# Side-chain replacements in an antibody Fv against an ArsR family regulator

The target was a bacterial ArsR family transcriptional regulator: MINKRILDINKALSNATRINILKWLKDPEGNFPPHKDLGHFNDGVCGQNIQIKSGLSQPTISHYLSGMHRAGLLISTRHGKWTYFKRNEKVIKEYLNTLHQEL

The starting Fv, with its heavy (HC) and light (LC) chains each numbered sequentially: VH: QVQLVQSGAEVKKPGASVKVSCKAFGYTSTNRVIHWVRQAPGQGLEWVGWIFPDTGETNYAQKFQGRVTMTRDTSISTAYMELSRLRSDDTAVYYCARTSGSPSRLSIWGQGTMVTVSS VL: DIQMTQSPSSVSASVGDRVTIACRASESISKYLNWYQQRPGKAPQLLIYAASKLHSGVPSRFSGSGSGTDFTLTINSLQPEDFATYYCQQAGSGQRTFGGGTKLEIK

Here is the predicted structure of the unmutated complex.
Amino acid sequence: MINKRILDINKALSNATRINILKWLKDPEGNFPPHKDLGHFNDGVCGQNIQIKSGLSQPTISHYLSGMHRAGLLISTRHGKWTYFKRNEKVIKEYLNTLHQEL
Amino acid sequence: QVQLVQSGAEVKKPGASVKVSCKAFGYTSTNRVIHWVRQAPGQGLEWVGWIFPDTGETNYAQKFQGRVTMTRDTSISTAYMELSRLRSDDTAVYYCARTSGSPSRLSIWGQGTMVTVSS
Amino acid sequence: DIQMTQSPSSVSASVGDRVTIACRASESISKYLNWYQQRPGKAPQLLIYAASKLHSGVPSRFSGSGSGTDFTLTINSLQPEDFATYYCQQAGSGQRTFGGGTKLEIK
């Protein structure tokens, strides 16, 4: 199962901030304030709150989130003007299982 | 186990301000959001707002906008709610409560602080 | 703001009875509704979250159902400790709101 998808995930995770984004999204209530508009984290965390926590520029975080989404690591959901990101647990589990088997 | 301990009862005159504290004790080190909820004698629960201790970000119920200020001191794990320009209908028990999970739910409550506003 | 209408405002029942309490939201909140129990002189305690999920340590005689705007809390086989006031709370928006409460009284 070493294929383009696994290599794309490896590239997406070769950055400390992108790894931290996955870690923060494991526990949204512990890492982020509640959304003022939505009131829950069921569809993940809005990109603005991820940017604020990262301390990086909006264009940088937008680029990171887009790349992680393309790699399959994140699921995005749009509510009004905001895009919300959560972990794709199926993809992450498959990726980890593949690495365990192949390495 | 997390416990929330609030400051003692207060008696205030109309027009004054009150500041209630809520100190977290126990195991967890997570910066969970603290909500404030009040209950007038014989009445129901009323949400006042929340504070996120990590950043100090707040969200207030529209009814209290302009009169409530929520702050925190993370060095002593304490949240504060200050209500200004008190009126007799602000007489209530004020609770702090800690959120858990998604959707947000108030799983840990302080013991409450009675605030009495009388002339 | 999403308004929560709770009914009835009070109910009298006996130990062993089945009681159902209703909560209606003024607009859809999906499943994002919580139920709290408050005994006299005590702080509220979480019973149910996400409309139907029991909080840790809550007896199975409590159950919740509903989605959208209409929700119910059911207590099967009432026990003496269940005589309290019950509140629903919406968590589907950034402005939280509670229902008006339902006082459950013995007999």

All structures and outcomes here were computed by a prediction model rather than measured, and real binding may differ.

## The aromatic contacts and LC CDR3

The first trial combined HC Trp50→Phe + LC Tyr32→Phe + LC Gly92→Asp. The tryptophan had rested against target Pro33 and Pro34, the tyrosine had lain against target His40 and hydrogen-bonded to Asn42, and the glycine had grazed target Leu38 and His40. When these replacements were introduced, predicted binding weakened, and the start remained the running best. The variant could not be placed reliably on the target, and no single replacement could be blamed.

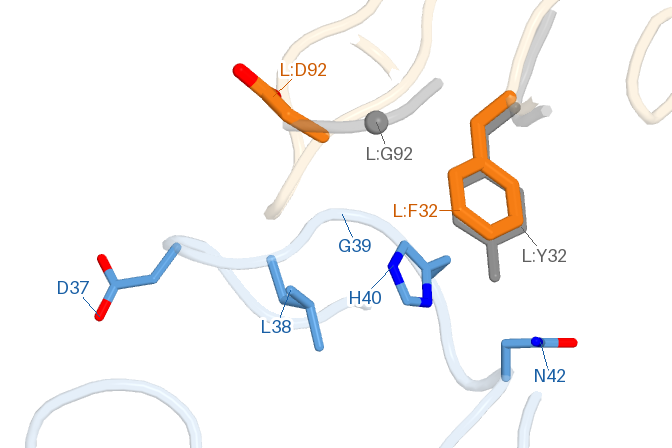
LC Tyr32→Phe + LC Gly92→Asp laid onto the earlier pose, with old side chains gray, new ones orange, and target Asp37 to His40 and Asn42 blue. Here and below, any dashes link polar atoms that lie close in one sampled model; the text follows the consensus of the predictions, so the two can differ.

LC Ala91→Asn changed a residue that only brushed target Gly39 and His40. With it in place, the Fv was predicted to bind far better, and it became the running best. The asparagine settled against target Gly39 and hydrogen-bonded to its backbone through both side chain and main chain, while LC Gly94 gained a backbone hydrogen bond with target Asp37. A glycine leaves its backbone accessible, and the amide probably had the reach and polarity to use that opening.

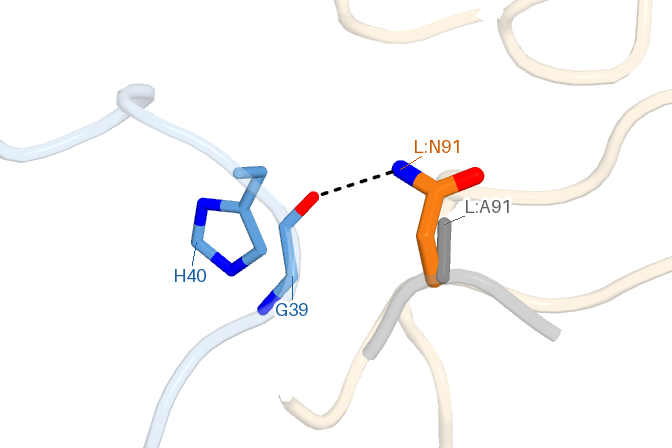
LC Ala91→Asn beside target Gly39 and His40.

LC Gly94→Val put a branched side chain on the residue now bonded to target Asp37. With the running best as the baseline, it sharply lowered predicted affinity and was dropped. No dependable pose emerged. Glycine fits tight spaces and adopts backbone angles that valine resists, and either property may have mattered.

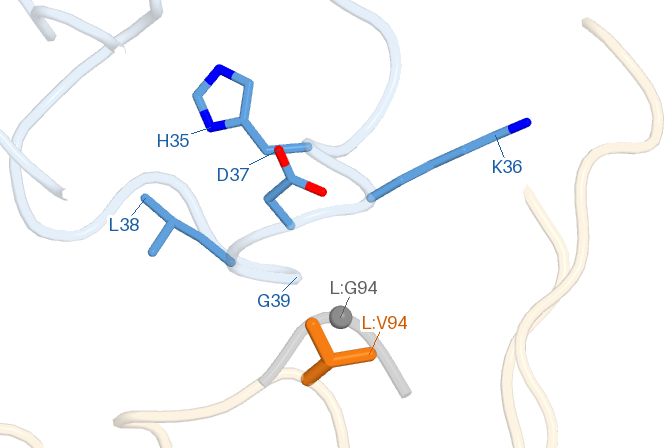
LC Gly94→Val with the target stretch from His35 to Gly39.

## HC CDR3 and CDR2

HC Ser102→Arg lengthened a residue that had only slight contact with target Glu29. Following this replacement, modelled binding was essentially unaltered, so serine stayed. The arginine hydrogen-bonded to the backbone of target Lys26 and leaned on Pro28. These gains may have been offset by the cost of ordering a long side chain and drawing its charge out of water.

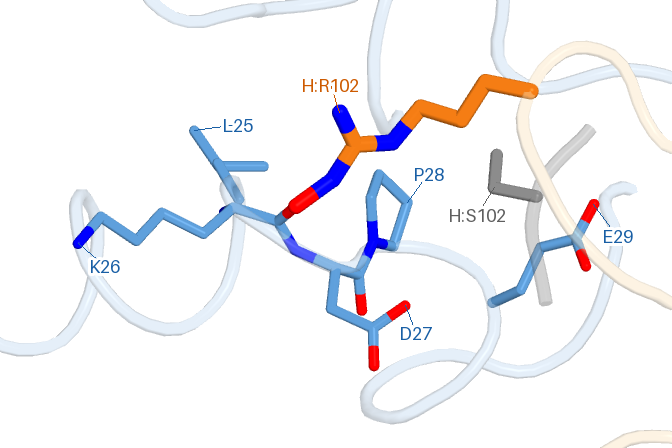
HC Ser102→Arg with target Leu25 to Glu29.

HC Thr58→Trp enlarged a residue lying at the fringe of target Lys36. Swapping it in left the Fv predicted to bind much like the running best, and it was not kept. The tryptophan hydrogen-bonded to target Lys36 through its backbone, which needs no particular side chain. The ring apparently found nothing useful to cover.

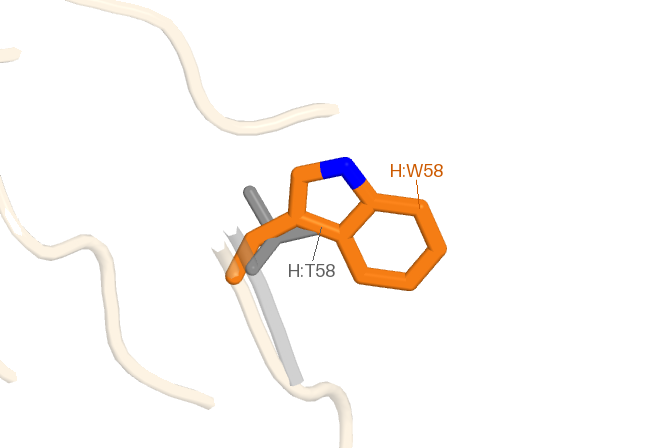
HC Thr58→Trp, with no target residue near enough to be drawn.

HC Phe52→Trp altered a ring that sat against target Phe32 and Pro33. This variant was predicted to bind more tightly than the running best and took its place, carrying LC Asn91 along. The tryptophan kept those contacts and also covered target Gly30 and Asn31. Its broader ring probably suited this surface, where a target helix gives way to a loop and a glycine leaves room for close approach.

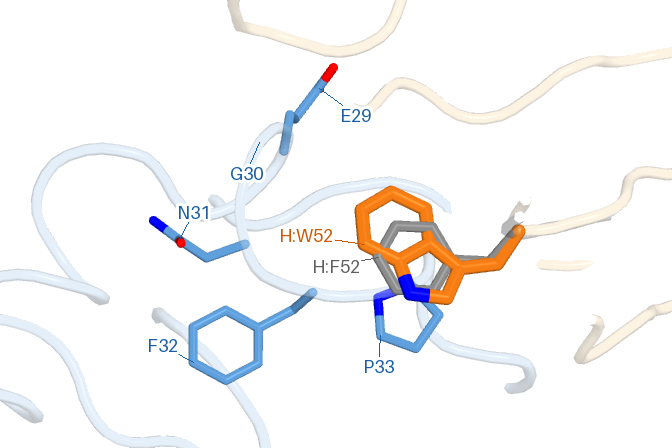
HC Phe52→Trp with target Glu29 to Pro33.

## The CDR3 loops of both chains

LC Gly94→Asn placed a polar side chain on the glycine whose backbone bonded to target Asp37. Once it was introduced, predicted binding weakened greatly, and glycine stayed. The model could not settle on a bound arrangement. Asparagine tolerates many of glycine's unusual backbone angles, so its failure alongside valine suggested a lack of room for a side chain.

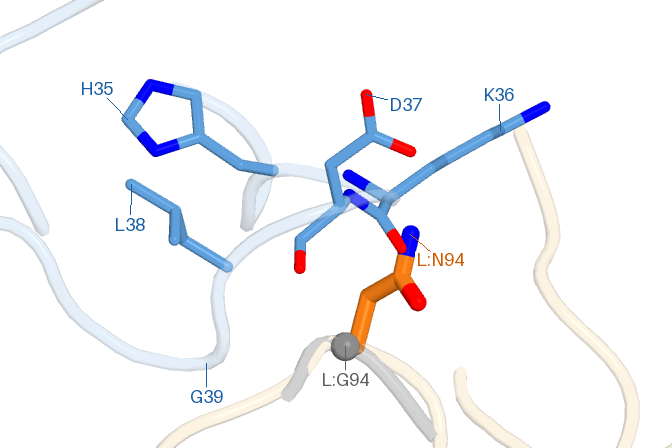
LC Gly94→Asn laid onto the earlier pose, with target His35 to Gly39.

HC Ser102→Arg was next tried in the design carrying HC Trp52, where the serine lay against target Glu29. With arginine in place, the Fv was expected to bind far worse, and the variant was set aside. The arginine again bonded to the backbone of target Lys26 and formed a salt bridge with target Glu89, but it sat near the positive charges of target Lys26 and Arg87. HC Val33 also lost its packing with target Pro34, as did HC Glu57 with target Pro33 and Lys36. Repulsion and looser packing plausibly outweighed the salt bridge.

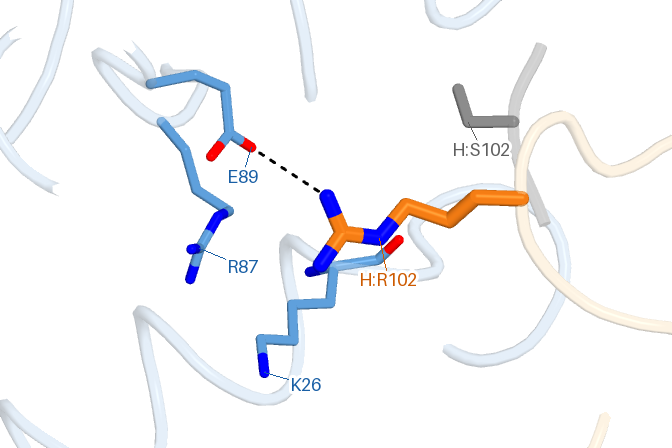
HC Ser102→Arg with target Lys26, Arg87 and Glu89, the old binder laid onto the new pose.

LC Ser93→Arg replaced a serine that shared a backbone hydrogen bond with target Gly39. Relative to the running best, it lowered computed affinity steeply and was discarded. The arginine merely skimmed target Asp37 to Gly39, the hydrogen bond was gone, and HC Val33 and HC Glu57 again lost packing. Accommodating a long side chain here may have disturbed the seating of both chains.

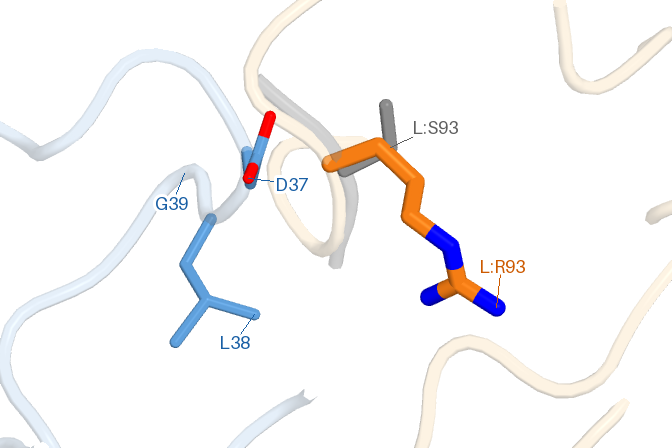
LC Ser93→Arg with target Asp37, Leu38 and Gly39.

## HC CDR2 and CDR1

HC Trp50→Phe, this time alone, shrank the ring lying against target Pro33 and Pro34. Following the replacement, predicted binding was greatly reduced, so tryptophan was retained. There was no trustworthy pose to inspect. Proline rings stack well on aromatic faces, and phenylalanine was perhaps too small to span the pair.

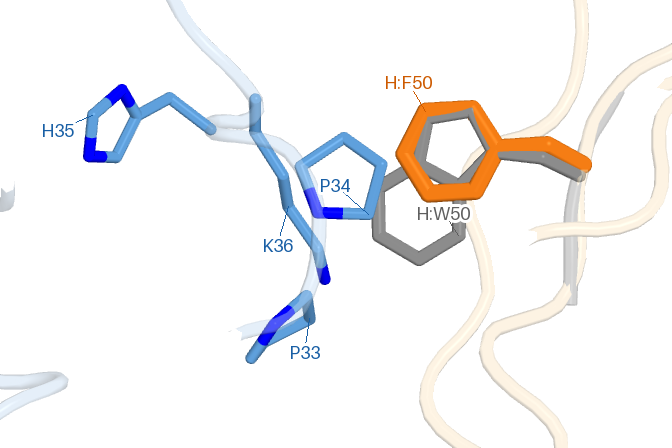
HC Trp50→Phe laid onto the earlier pose, with target Pro33 to Lys36.

HC Asn31→Leu put a hydrophobic side chain where asparagine had lightly touched target Glu29 and Gly30. The swap gave a much weaker predicted binder and was not adopted. The leucine made no lasting contact, and the pose shifted. HC Arg32 and HC Val33 gained contacts around target Gly30 and Phe32 but lost their packing with target Glu29 and Pro34, respectively, and HC Trp52 came away from target Asn31. The contacts did not explain why so peripheral a residue moved the interface.

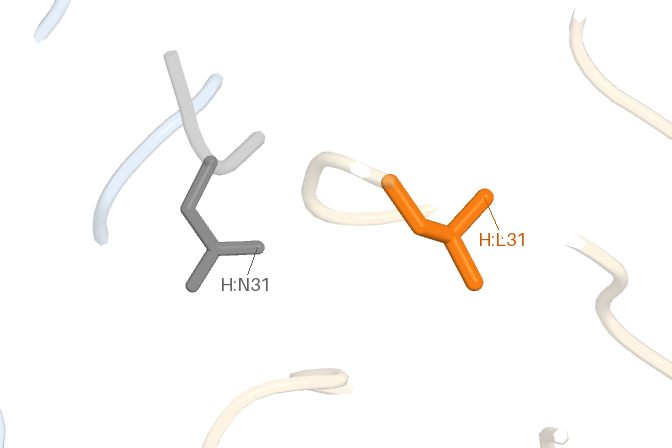
HC Asn31→Leu, the old binder laid onto the new pose, with no target residue close enough to draw.

## Around target Gly39

LC Asn91→Ser shortened the residue that lay against target Gly39 and hydrogen-bonded to its backbone. This variant was predicted to bind far less tightly than the running best, which kept its asparagine. Serine made only glancing contact with target Glu29 and Gly39, without the hydrogen bonds. Since alanine had also done poorly here, the position seemed to need reach as well as polarity.

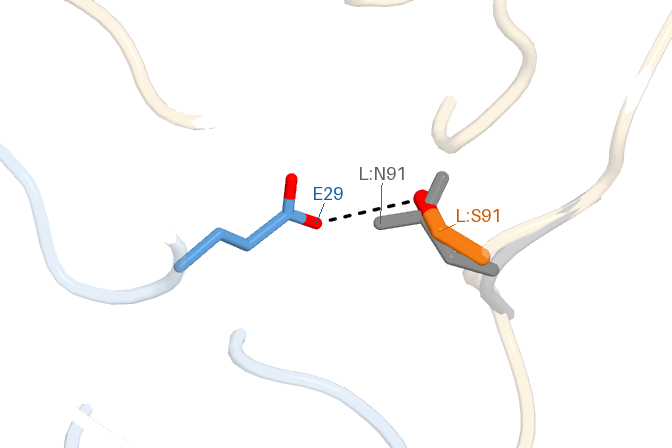
LC Asn91→Ser with target Glu29, the old binder laid onto the new pose.

LC Arg96→Asn changed another side chain that pressed against target Gly39 and bonded to its backbone. When it was introduced, modelled binding weakened severely, and arginine stayed. The asparagine had no consistent contact with the target. LC Asn91 also lost its hold on target Gly39, although LC Ser93 gained a backbone bond with target Leu38. The arginine probably helped position the target loop so that LC Asn91 could engage it.

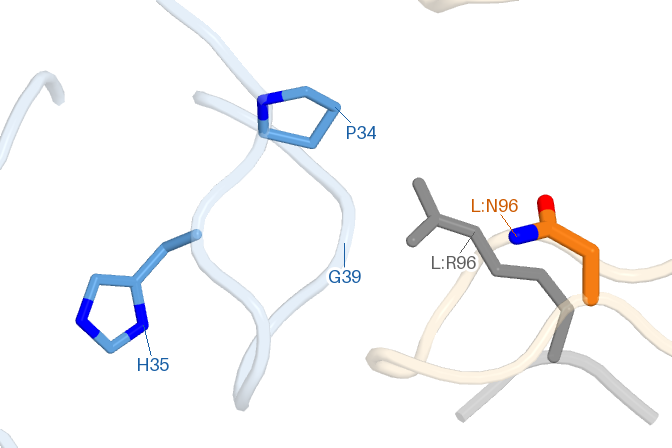
LC Arg96→Asn with target Pro34, His35 and Gly39.

## Along the target's helix and loop

HC Val33→Ala + HC Ser102→Arg + HC Pro103→Asp came as one trial. The valine had rested on target Pro34 and the serine on target Glu29, which the proline had only grazed. With all three in place, the Fv was predicted to bind better, and it became the running best.

The alanine still met target Pro34. The arginine bonded to the backbone of target Lys26, lay against target Pro28, Phe41 and Asn42, and paired its main chain with those of the last two. The aspartate's backbone also bonded to target Asn42. Target Glu29 gained a salt bridge with HC Arg32 and a hydrogen bond from the backbone of HC Gly101, while HC Thr58 lost a backbone bond to target Lys36. Removing the proline may have freed the loop to seat an arginine that had not helped alone, but no variant isolated that effect.

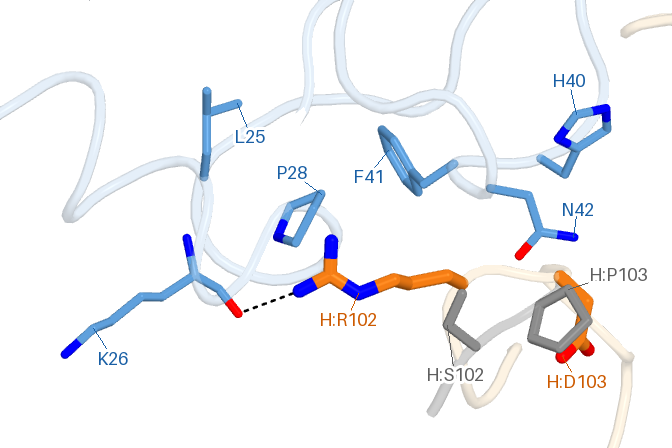
HC Ser102→Arg + HC Pro103→Asp with target Leu25, Lys26, Pro28 and His40 to Asn42, the old binder laid onto the new pose.

HC Glu57→Tyr replaced a residue that lay against target Pro33 and Lys36 and formed a salt bridge with the lysine. Against the running best, it lowered predicted affinity by a wide margin and was rejected. The tyrosine kept only the contact with target Pro33, and HC Arg102 lost its bond to target Lys26. The likely cause was that a neutral ring could not replace the charge pairing.

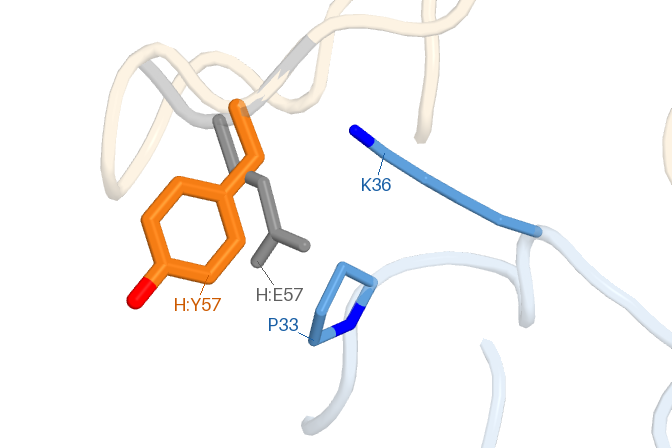
HC Glu57→Tyr with target Pro33 and Lys36.

LC Ser93→Thr added a methyl group to a residue that, in this design, only skirted target Asp37 to Gly39. Following the replacement, computed binding was about the same, and serine stayed. Threonine touched that stretch just as lightly, while HC Trp50 picked up contact with target Lys36. The position seemed to tolerate a small increase in size, in contrast to the earlier arginine.

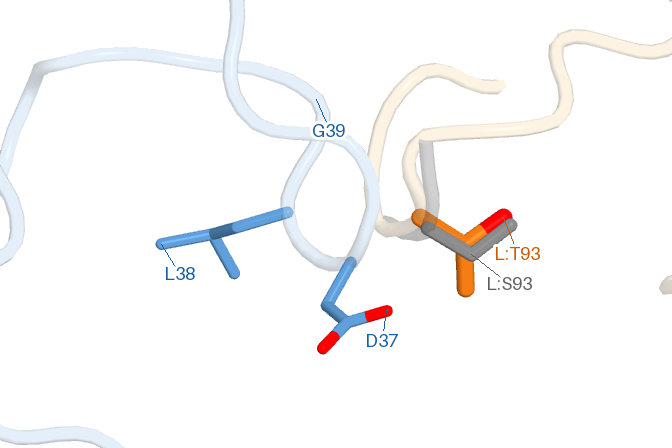
LC Ser93→Thr with target Asp37, Leu38 and Gly39.

## The whole interface

The best design overall carried HC Val33→Ala + HC Phe52→Trp + HC Ser102→Arg + HC Pro103→Asp + LC Ala91→Asn. It was predicted to bind far better than the start, with a confidently modelled interface.

Its sequence: VH: QVQLVQSGAEVKKPGASVKVSCKAFGYTSTNRAIHWVRQAPGQGLEWVGWIWPDTGETNYAQKFQGRVTMTRDTSISTAYMELSRLRSDDTAVYYCARTSGRDSRLSIWGQGTMVTVSS VL: DIQMTQSPSSVSASVGDRVTIACRASESISKYLNWYQQRPGKAPQLLIYAASKLHSGVPSRFSGSGSGTDFTLTINSLQPEDFATYYCQQNGSGQRTFGGGTKLEIK

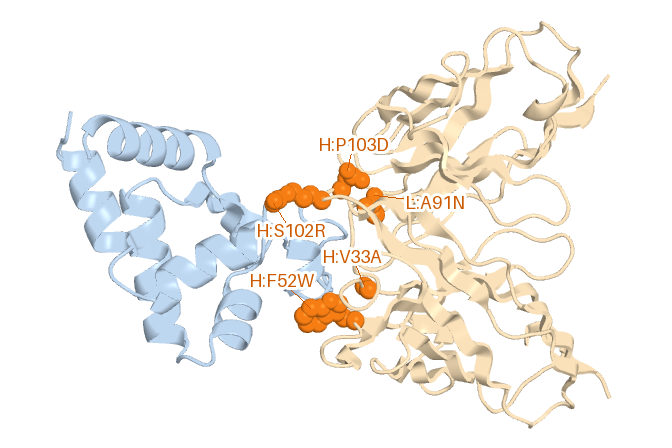
The final complex, with the target pale blue, the binder pale orange and the side chains that differ from the start as orange spheres.

The predictions favored broad aromatic rings over target Gly30 to Pro34, supplied by HC Trp50 and HC Trp52. At the backbone of target Gly39, they favored hydrogen-bonding side chains with enough reach, namely LC Asn91 and LC Arg96. Opposite charges were paired, with HC Glu57 facing target Lys36 and HC Arg32 facing target Asp27 and Glu29. LC Tyr32 covered target His40 and Asn42, while HC Arg102 and HC Asp103 added backbone bonds around target Phe41 and Asn42, a pair favored as part of a set with HC Ala33.

The predictions argued against shrinking HC Trp50, shortening LC Asn91 or LC Arg96, trading the charge of HC Glu57 for a ring, or putting leucine in place of HC Asn31. They gave no reward for HC Arg102 alone, and they favored keeping LC position 93 small and LC position 94 a glycine.